Shaping a helical minibinder against GroES

A leucine on a strand of the bacterial co-chaperonin GroES sits at the heart of this site, offering a hydrophobic surface just past a pair of aspartates. An 82-residue minibinder meets it with its second and third helices. All structures and effects on binding described here are computed estimates, presumably reasonable but not measured.

Target sequence: MKVVPLGDKLVVKRLESAERTAGGILLPDAARDKPQQGRVLSVGDGRLLPDGTRAALEFNEGDRVVFSNYSGAEVTIDDEKLLILNSDDVLAIVR

Starting binder: SLSVEEQLKVAIKIWGILIKLIEKAGFPPEKVRFMRRNGKRRKRKLERILKKGNASKADLKLLRKYQQHSKEVLVLIEEQMQ

Modelled complex:
Amino acid sequence: MKVVPLGDKLVVKRLESAERTAGGILLPDAARDKPQQGRVLSVGDGRLLPDGTRAALEFNEGDRVVFSNYSGAEVTIDDEKLLILNSDDVLAIVR
Amino acid sequence: SLSVEEQLKVAIKIWGILIKLIEKAGFPPEKVRFMRRNGKRRKRKLERILKKGNASKADLKLLRKYQQHSKEVLVLIEEQMQ
């Protein structure tokens, strides 16, 4: 799938949550503060600046990213759930 | 009562501390560079809101978002240091 660039946004496929453990019970506040991971499928062109250039994003397709919990907008394309994520919600890159 | 101004000052201080901890946490250099650059950007946006004064509803939403991000980044740091 080719997605038209959305400025400072990413398209990400969410990876399974790492919070789930056999026999363990997590406190609600610990689960709330644990960020999610996903694989970058598409990268926006960057935010358009006043001088007409774009602030390129520092992500590549295929990167694994750690992003804020509850961030992004879910979309379904070809029966696949994807996440449209603001680059500002990315906390770390795990190449 | 803790004013918006005071909340901004605290959040800015927390990001300053996190940026320093990121360097000491033992992350790979590429991850350190990314996390520090983005932490500094978040801190700068909060500083601009503080300097402007009279925070808007959008500014308050950004403050709350960056407060949550700071908690999440701390979790990443703690996991790395274990």

On the binder's second helix, Phe34 lies against target Glu58, Phe59 and the stretch from Val90 to Ile93, which includes that leucine, Leu91. On the third helix, Lys65, Tyr66 and His69 engage the target's Asp88 and Asp89, while Glu72 hydrogen bonds to target Ser68. Each step edits the running best, initially this design.

In step 1, predicted affinity following A11N+K31M turns out higher. Binder position 11 has no lasting target contact before or after. At position 31, a lysine against target Ala92 becomes a methionine against Val94. An uncharged side chain plausibly suits this hydrophobic stretch, although the two effects cannot be separated. Both edits enter the running best.

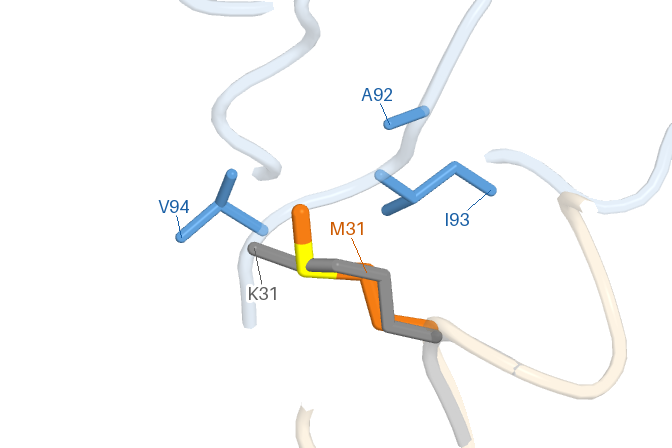
K31M beside target Ala92, Ile93 and Val94, with the old side chain gray, the new one orange and target residues blue. The close-ups each come from a single predicted structure, whose polar contacts are dashed; the description keeps to bonds found in a majority of the models.

On the prediction for step 2, F34Y+R37E+R41E+E72L would make binding weaker. Binder Tyr34 keeps the ring's contacts and adds a hydrogen bond to the backbone of target Val90. The charge reversals remove salt bridges to target Glu58 and Asp88, though binder Arg33 picks up Glu58. Binder Leu72 cannot hydrogen bond to target Ser68 or Asn69. The polar losses may outweigh the gains, and the edits are dropped.

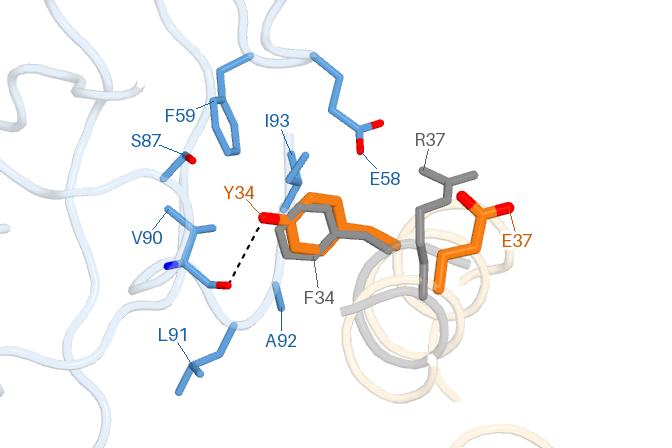
F34Y and R37E with target Glu58, Phe59 and Val90 to Ile93.

If F34W+M35Y+E79K is applied in step 3, binding is expected to fall sharply. The binder cannot be placed reliably, so any explanation rests on the old contacts. Larger rings may crowd the target strand around Ala92, and binder Lys79 would put a positive charge where glutamate pairs with target Lys34. The running best stands.

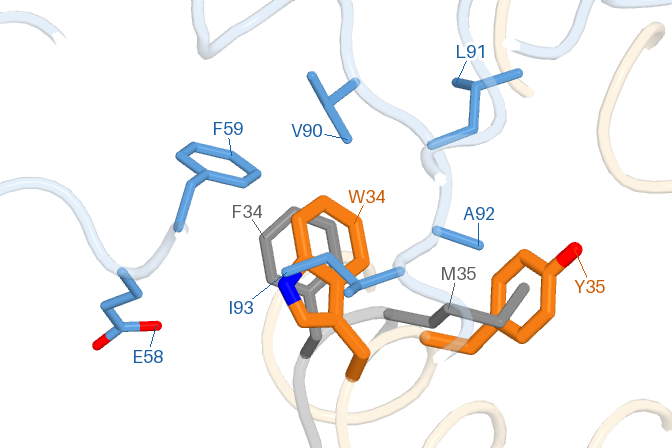
F34W and M35Y with target Phe59, Leu91 and Ala92.

Under R41T+Y66F+L76I in step 4, the modelled interface becomes weaker. Target Asp88 loses both its salt bridge with binder Arg41 and its hydrogen bond with Tyr66, whose hydroxyl phenylalanine lacks. Binder Ile76 keeps the leucine's contacts and also reaches target Leu91. Poorer pairing of Asp88 is a plausible cause, and the set is discarded.

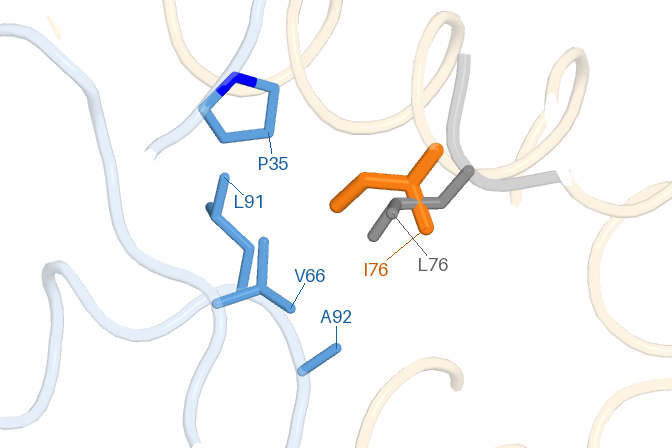
L76I among target Pro35, Val66, Leu91 and Ala92.

In step 5, computed affinity following F34W+R42A+K65Q+K71N turns out far lower, and no dependable complex emerges. Besides enlarging the binder's central ring, the edits remove the arginine that bonds to the target backbone at Asp88 and Val90, the lysine that bridges Asp88 and Asp89, and the lysine resting against target Asp33. None is kept.

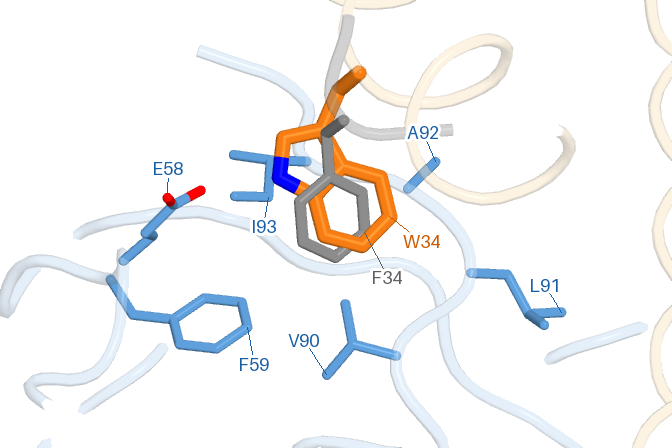
F34W with target Glu58, Phe59 and Val90 to Ile93.

Step 6 predicts that F34Y+R42M+K65E+E72S would weaken binding. Binder Tyr34 adds hydrogen bonds to the target backbone, and Ser72 still bonds to target Ser68. However, binder Met42 cannot make the arginine's backbone bonds, and Glu65 brings negative charge close to target Asp89. These costs seem to prevail despite a new salt bridge from binder Lys45 to Asp88, and the running best remains.

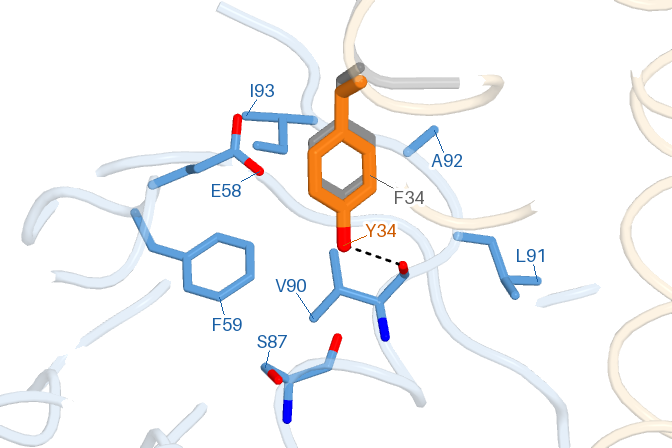
F34Y with target Phe59, Ser87 and Val90 to Ile93.

If V10A+G39A is applied in step 7, binding is predicted to stay roughly flat. Neither binder position makes steady contact with the target in either form. The salt bridge between binder Glu30 and target Arg95 disappears, which suggests that it contributes little. The edits are not carried forward.

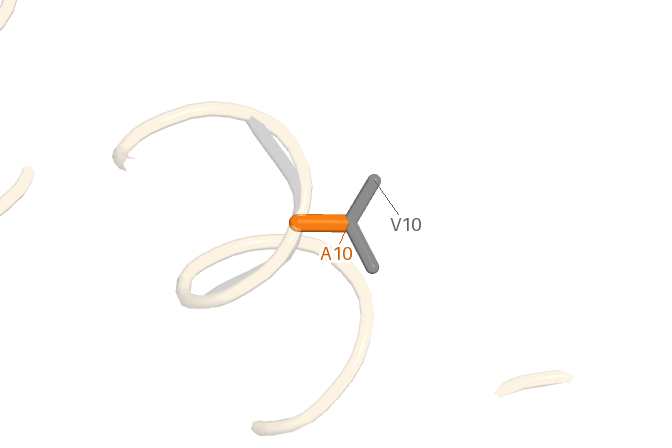
V10A, with no target residue near enough to draw.

Under M31K+R41Y+Y66K in step 8, the predicted interface becomes much weaker. Binder Lys31 returns to target Ala92, giving up Val94. Binder Tyr41 only grazes target Asp88, and although Lys66 forms a salt bridge with that aspartate, its neighbor Lys65 loses one. The added charge apparently fails to make up for the side chains removed, and the edits are dropped.

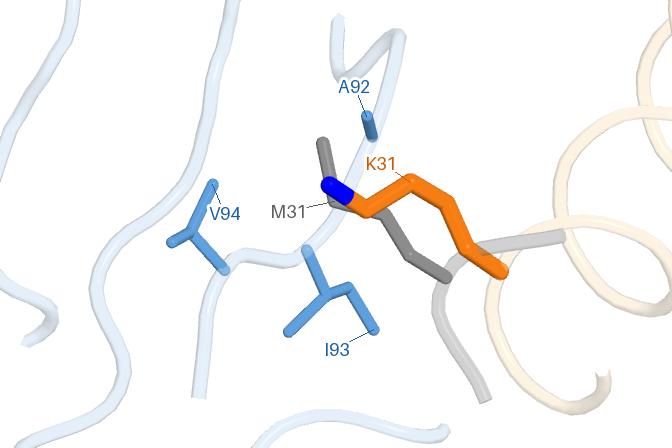
M31K beside target Ala92, Ile93 and Val94.

In step 9, modelled affinity following E30D+M31I+E72I+E79W turns out far lower, and the new contacts are too uncertain to read. Binder Ile72 could not keep the glutamate's hydrogen bonds, nor Trp79 the salt bridge to target Lys34. The edits facing target Val94 and Arg95 may also contribute. The running best is unchanged.

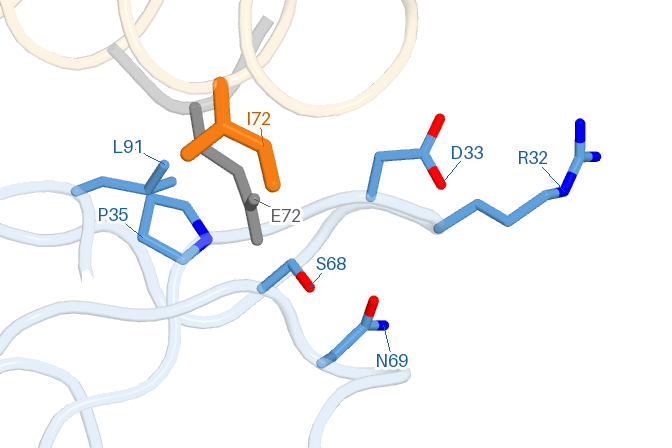
E72I with target Asp33, Pro35, Ser68, Asn69 and Leu91.

On the prediction for step 10, F34W+Q68W+H69K would make binding much weaker. The edits replace binder side chains that hydrogen bond to target Arg32, Asp33 and Asp89. Once again a design with Trp34 finds no trustworthy placement, suggesting that the double ring is too bulky, although that edit never appears alone. The set is discarded.

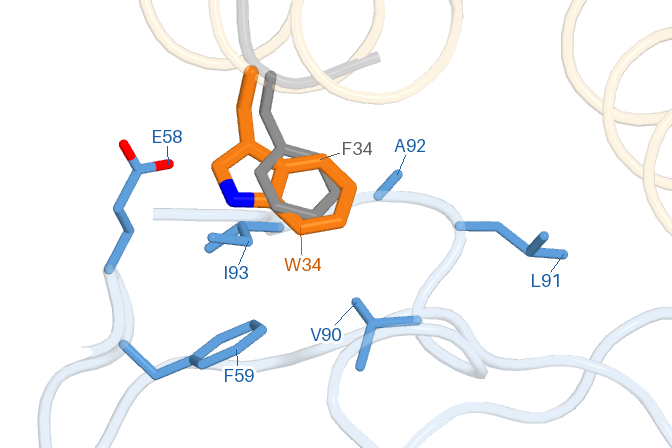
F34W with target Glu58, Phe59, Leu91 and Ile93.

If M31F+M35A+K71R+L76F is applied in step 11, binding is expected to go down. Binder Phe31 covers target Ala92 and Val94, but Ala35 no longer reaches Ala92, and Phe76 loses target Pro35. Binder Arg71 gains a salt bridge to target Asp33 while approaching the target's like-charged Arg32. Lost packing and repulsion may both count, and nothing is retained.

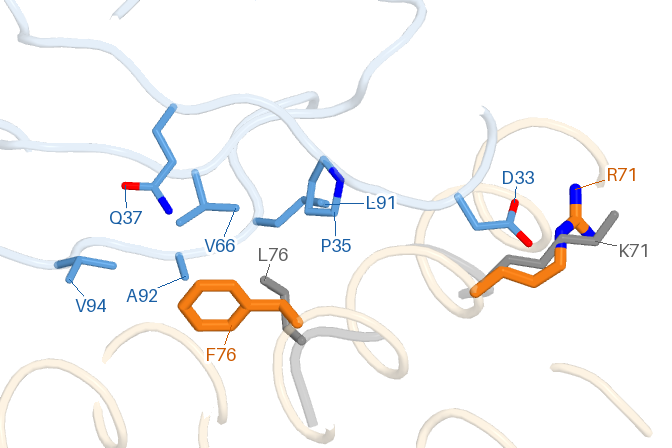
L76F and K71R with target Asp33, Pro35, Val66 and Leu91.

Under K71Y+E72Y in step 12, the computed interface becomes much weaker. Both tyrosines touch the target, but the hydrogen bonds from binder position 72 to target Ser68 and Asn69 vanish, as do those made by binder Gln68 and His69. A large ring seems a poor substitute for a carboxylate in this polar corner. The running best stands.

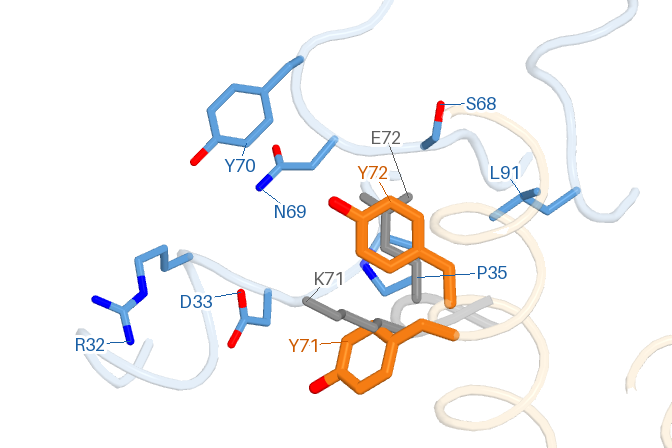
E72Y and K71Y with target Asp33, Pro35, Ser68 and Asn69.

In step 13, predicted affinity following E30H+E72D+V75Y turns out about the same. Binder His30 bonds to the target backbone at Ile93 and Val94, Tyr75 lies against target Lys34 and Pro35, and Asp72 preserves the bond to target Ser68. Binder Gln68 and His69 lose their hydrogen bonds here too, so that loss alone probably does not explain step 12. The edits are not adopted.

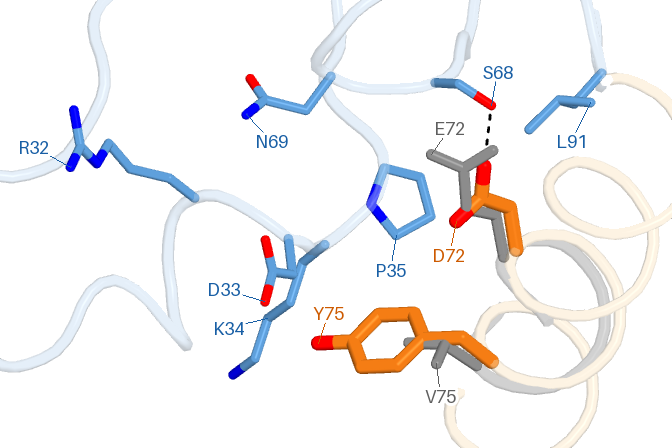
E72D and V75Y with target Lys34, Pro35, Ser68 and Leu91.

Step 14 predicts that M31R+K71E+L76H would weaken binding greatly. Binder Arg31 gains a hydrogen bond to the backbone of target Ile93. Binder Glu71, however, leaves target Asp33, perhaps through repulsion, and neighbors on its helix let go of Asp33 as well. Binder His76 only brushes target Val66 and Ala92, in place of the leucine's hydrophobic packing. The edits are dropped.

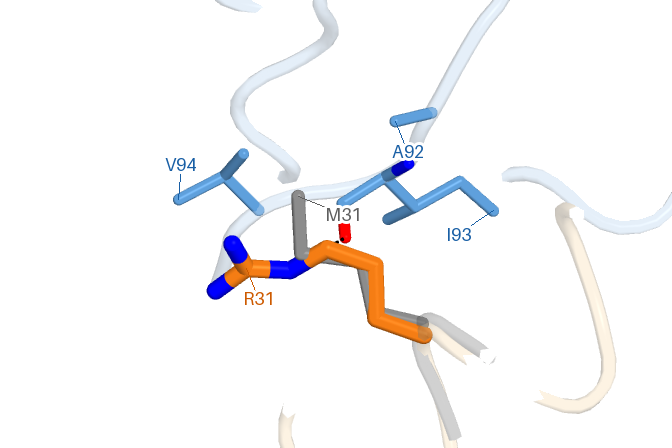
M31R beside target Ala92, Ile93 and Val94.

If R41T+H69Q+Q80N is applied in step 15, binding is predicted to drop steeply, with no reliable bound arrangement. In the running best, binder Arg41 pairs with target Asp88, while Gln80 has no steady partner. Binder His69 both bonds to target Asp89 and rests against Leu91, a dual role that glutamine may fill poorly. None of the edits is kept.

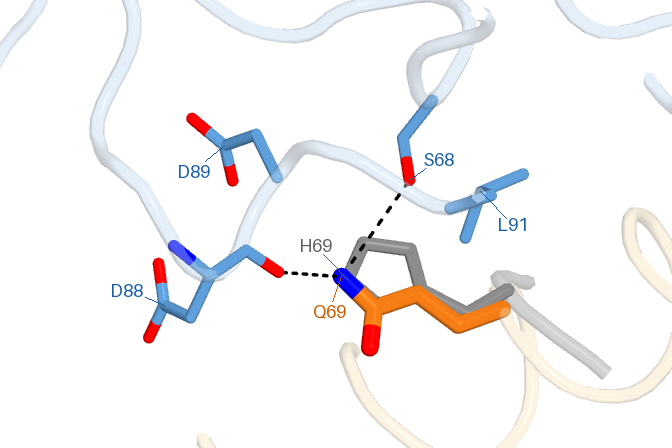
H69Q with target Ser68, Asp88, Asp89 and Leu91.

Under R37D+R41M+E78K in step 16, the modelled interface becomes stronger. Binder positions 37 and 41 give up their salt bridges, Met41 merely skims target Asp88, and binder Arg33 takes over target Glu58. Binder position 78 remains without a lasting contact. These contacts do not explain the gain, but they suggest that losing the Arg41 bridge is not in itself behind the earlier setbacks. This design becomes the running best.

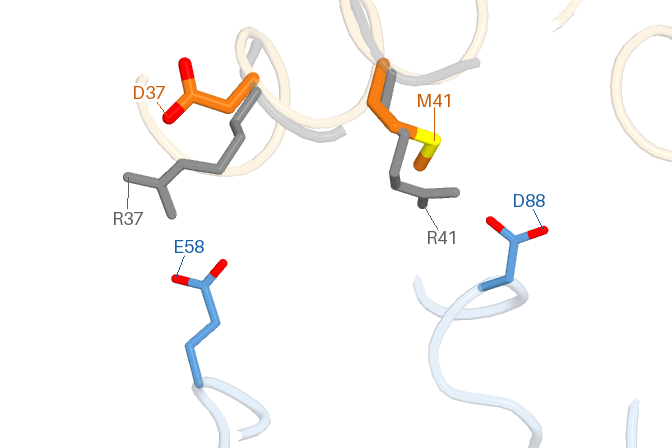
R41M and R37D with target Glu58 and Asp88.

In step 17, computed affinity following M31L+R33M+M35Q+E72Y turns out far lower, and the binder's placement is uncertain. The edits remove the new salt bridge to target Glu58, replace the methionines against target Ala92 and Val94, and again put tyrosine at binder position 72. Any of these could contribute, and all are discarded.

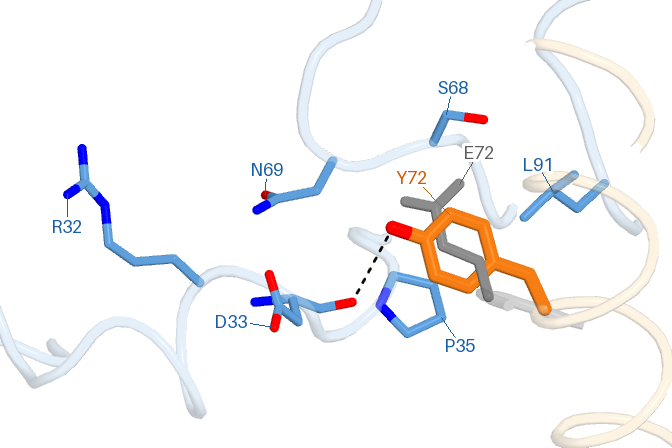
E72Y with target Asp33, Pro35, Ser68, Asn69 and Leu91.

On the prediction for step 18, V10A+R33D+D37R+N38H would make binding stronger. The salt bridge to target Glu58 moves from binder position 33 back to Arg37, and His38 hydrogen bonds to the same glutamate, which Asn38 by now scarcely reaches. Binder Ala10 makes no steady contact. The firmer hold on Glu58 is a likely reason, though no edit is isolated. All enter the running best.

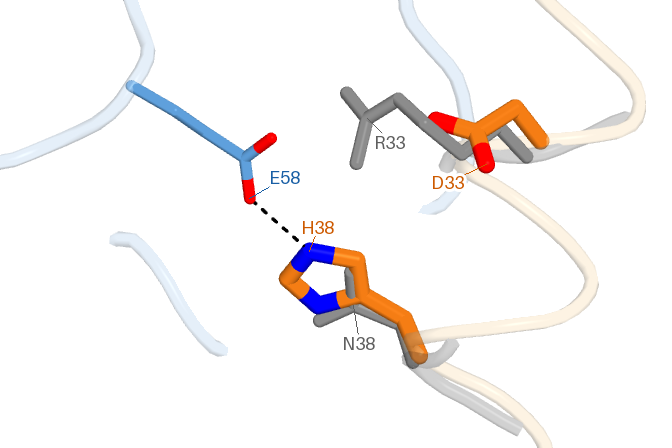
N38H and R33D with target Glu58.

If R36V+G39A+R48A+A55P is applied in step 19, binding is expected to stay about level. These binder positions, on the second helix and the loop after it, have no persistent target contact before or after, which fits the outcome. The edits are not adopted.

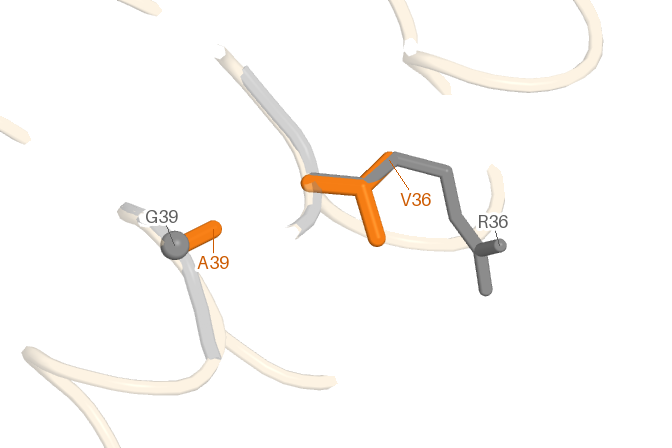
R36V and G39A, with no target residue near enough to draw.

The best design overall comes from step 18 and differs from the start by V10A+A11N+K31M+R33D+N38H+R41M+E78K. It is predicted to bind far better than the starting design, and its interface is modelled with confidence.

Final binder: SLSVEEQLKANIKIWGILIKLIEKAGFPPEMVDFMRRHGKMRKRKLERILKKGNASKADLKLLRKYQQHSKEVLVLIKEQMQ

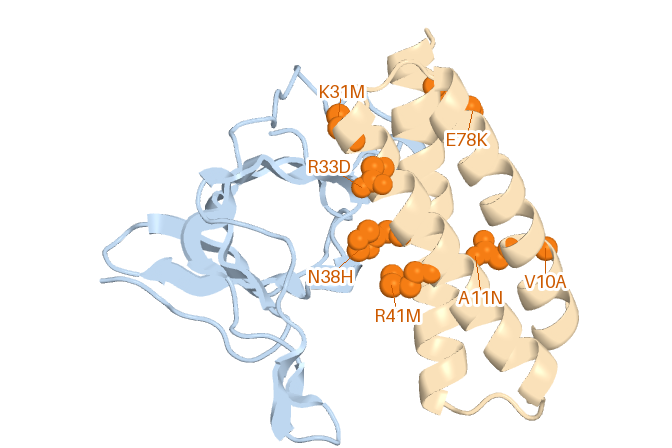
The final complex, with the target pale blue, the binder pale orange and side chains that differ from the start as orange spheres.

The predictions favor a binder that covers the target's hydrophobic strand with nonpolar side chains of moderate size. Binder Phe34 spans target Phe59 and Val90 to Ile93, Met31 and Met35 both end up against target Ala92, Val73 meets target Leu91, and Leu76 meets target Pro35 and Val66.

Around this core, they favor positive charges and hydrogen bond donors facing the target's acids: binder Arg37 and His38 for Glu58, Lys65, Tyr66 and His69 for Asp88 and Asp89, and Arg42 for the nearby backbone. A carboxylate suits binder position 72, opposite target Ser68, and binder Glu79 pairs with target Lys34. Binder position 41 needs no salt bridge.

The binder choices to avoid, all inferred from combined edits, are tryptophan at 34, nonpolar or aromatic side chains at 72, negative charge at 65 or 71, and replacements for Met35, His69 or Leu76.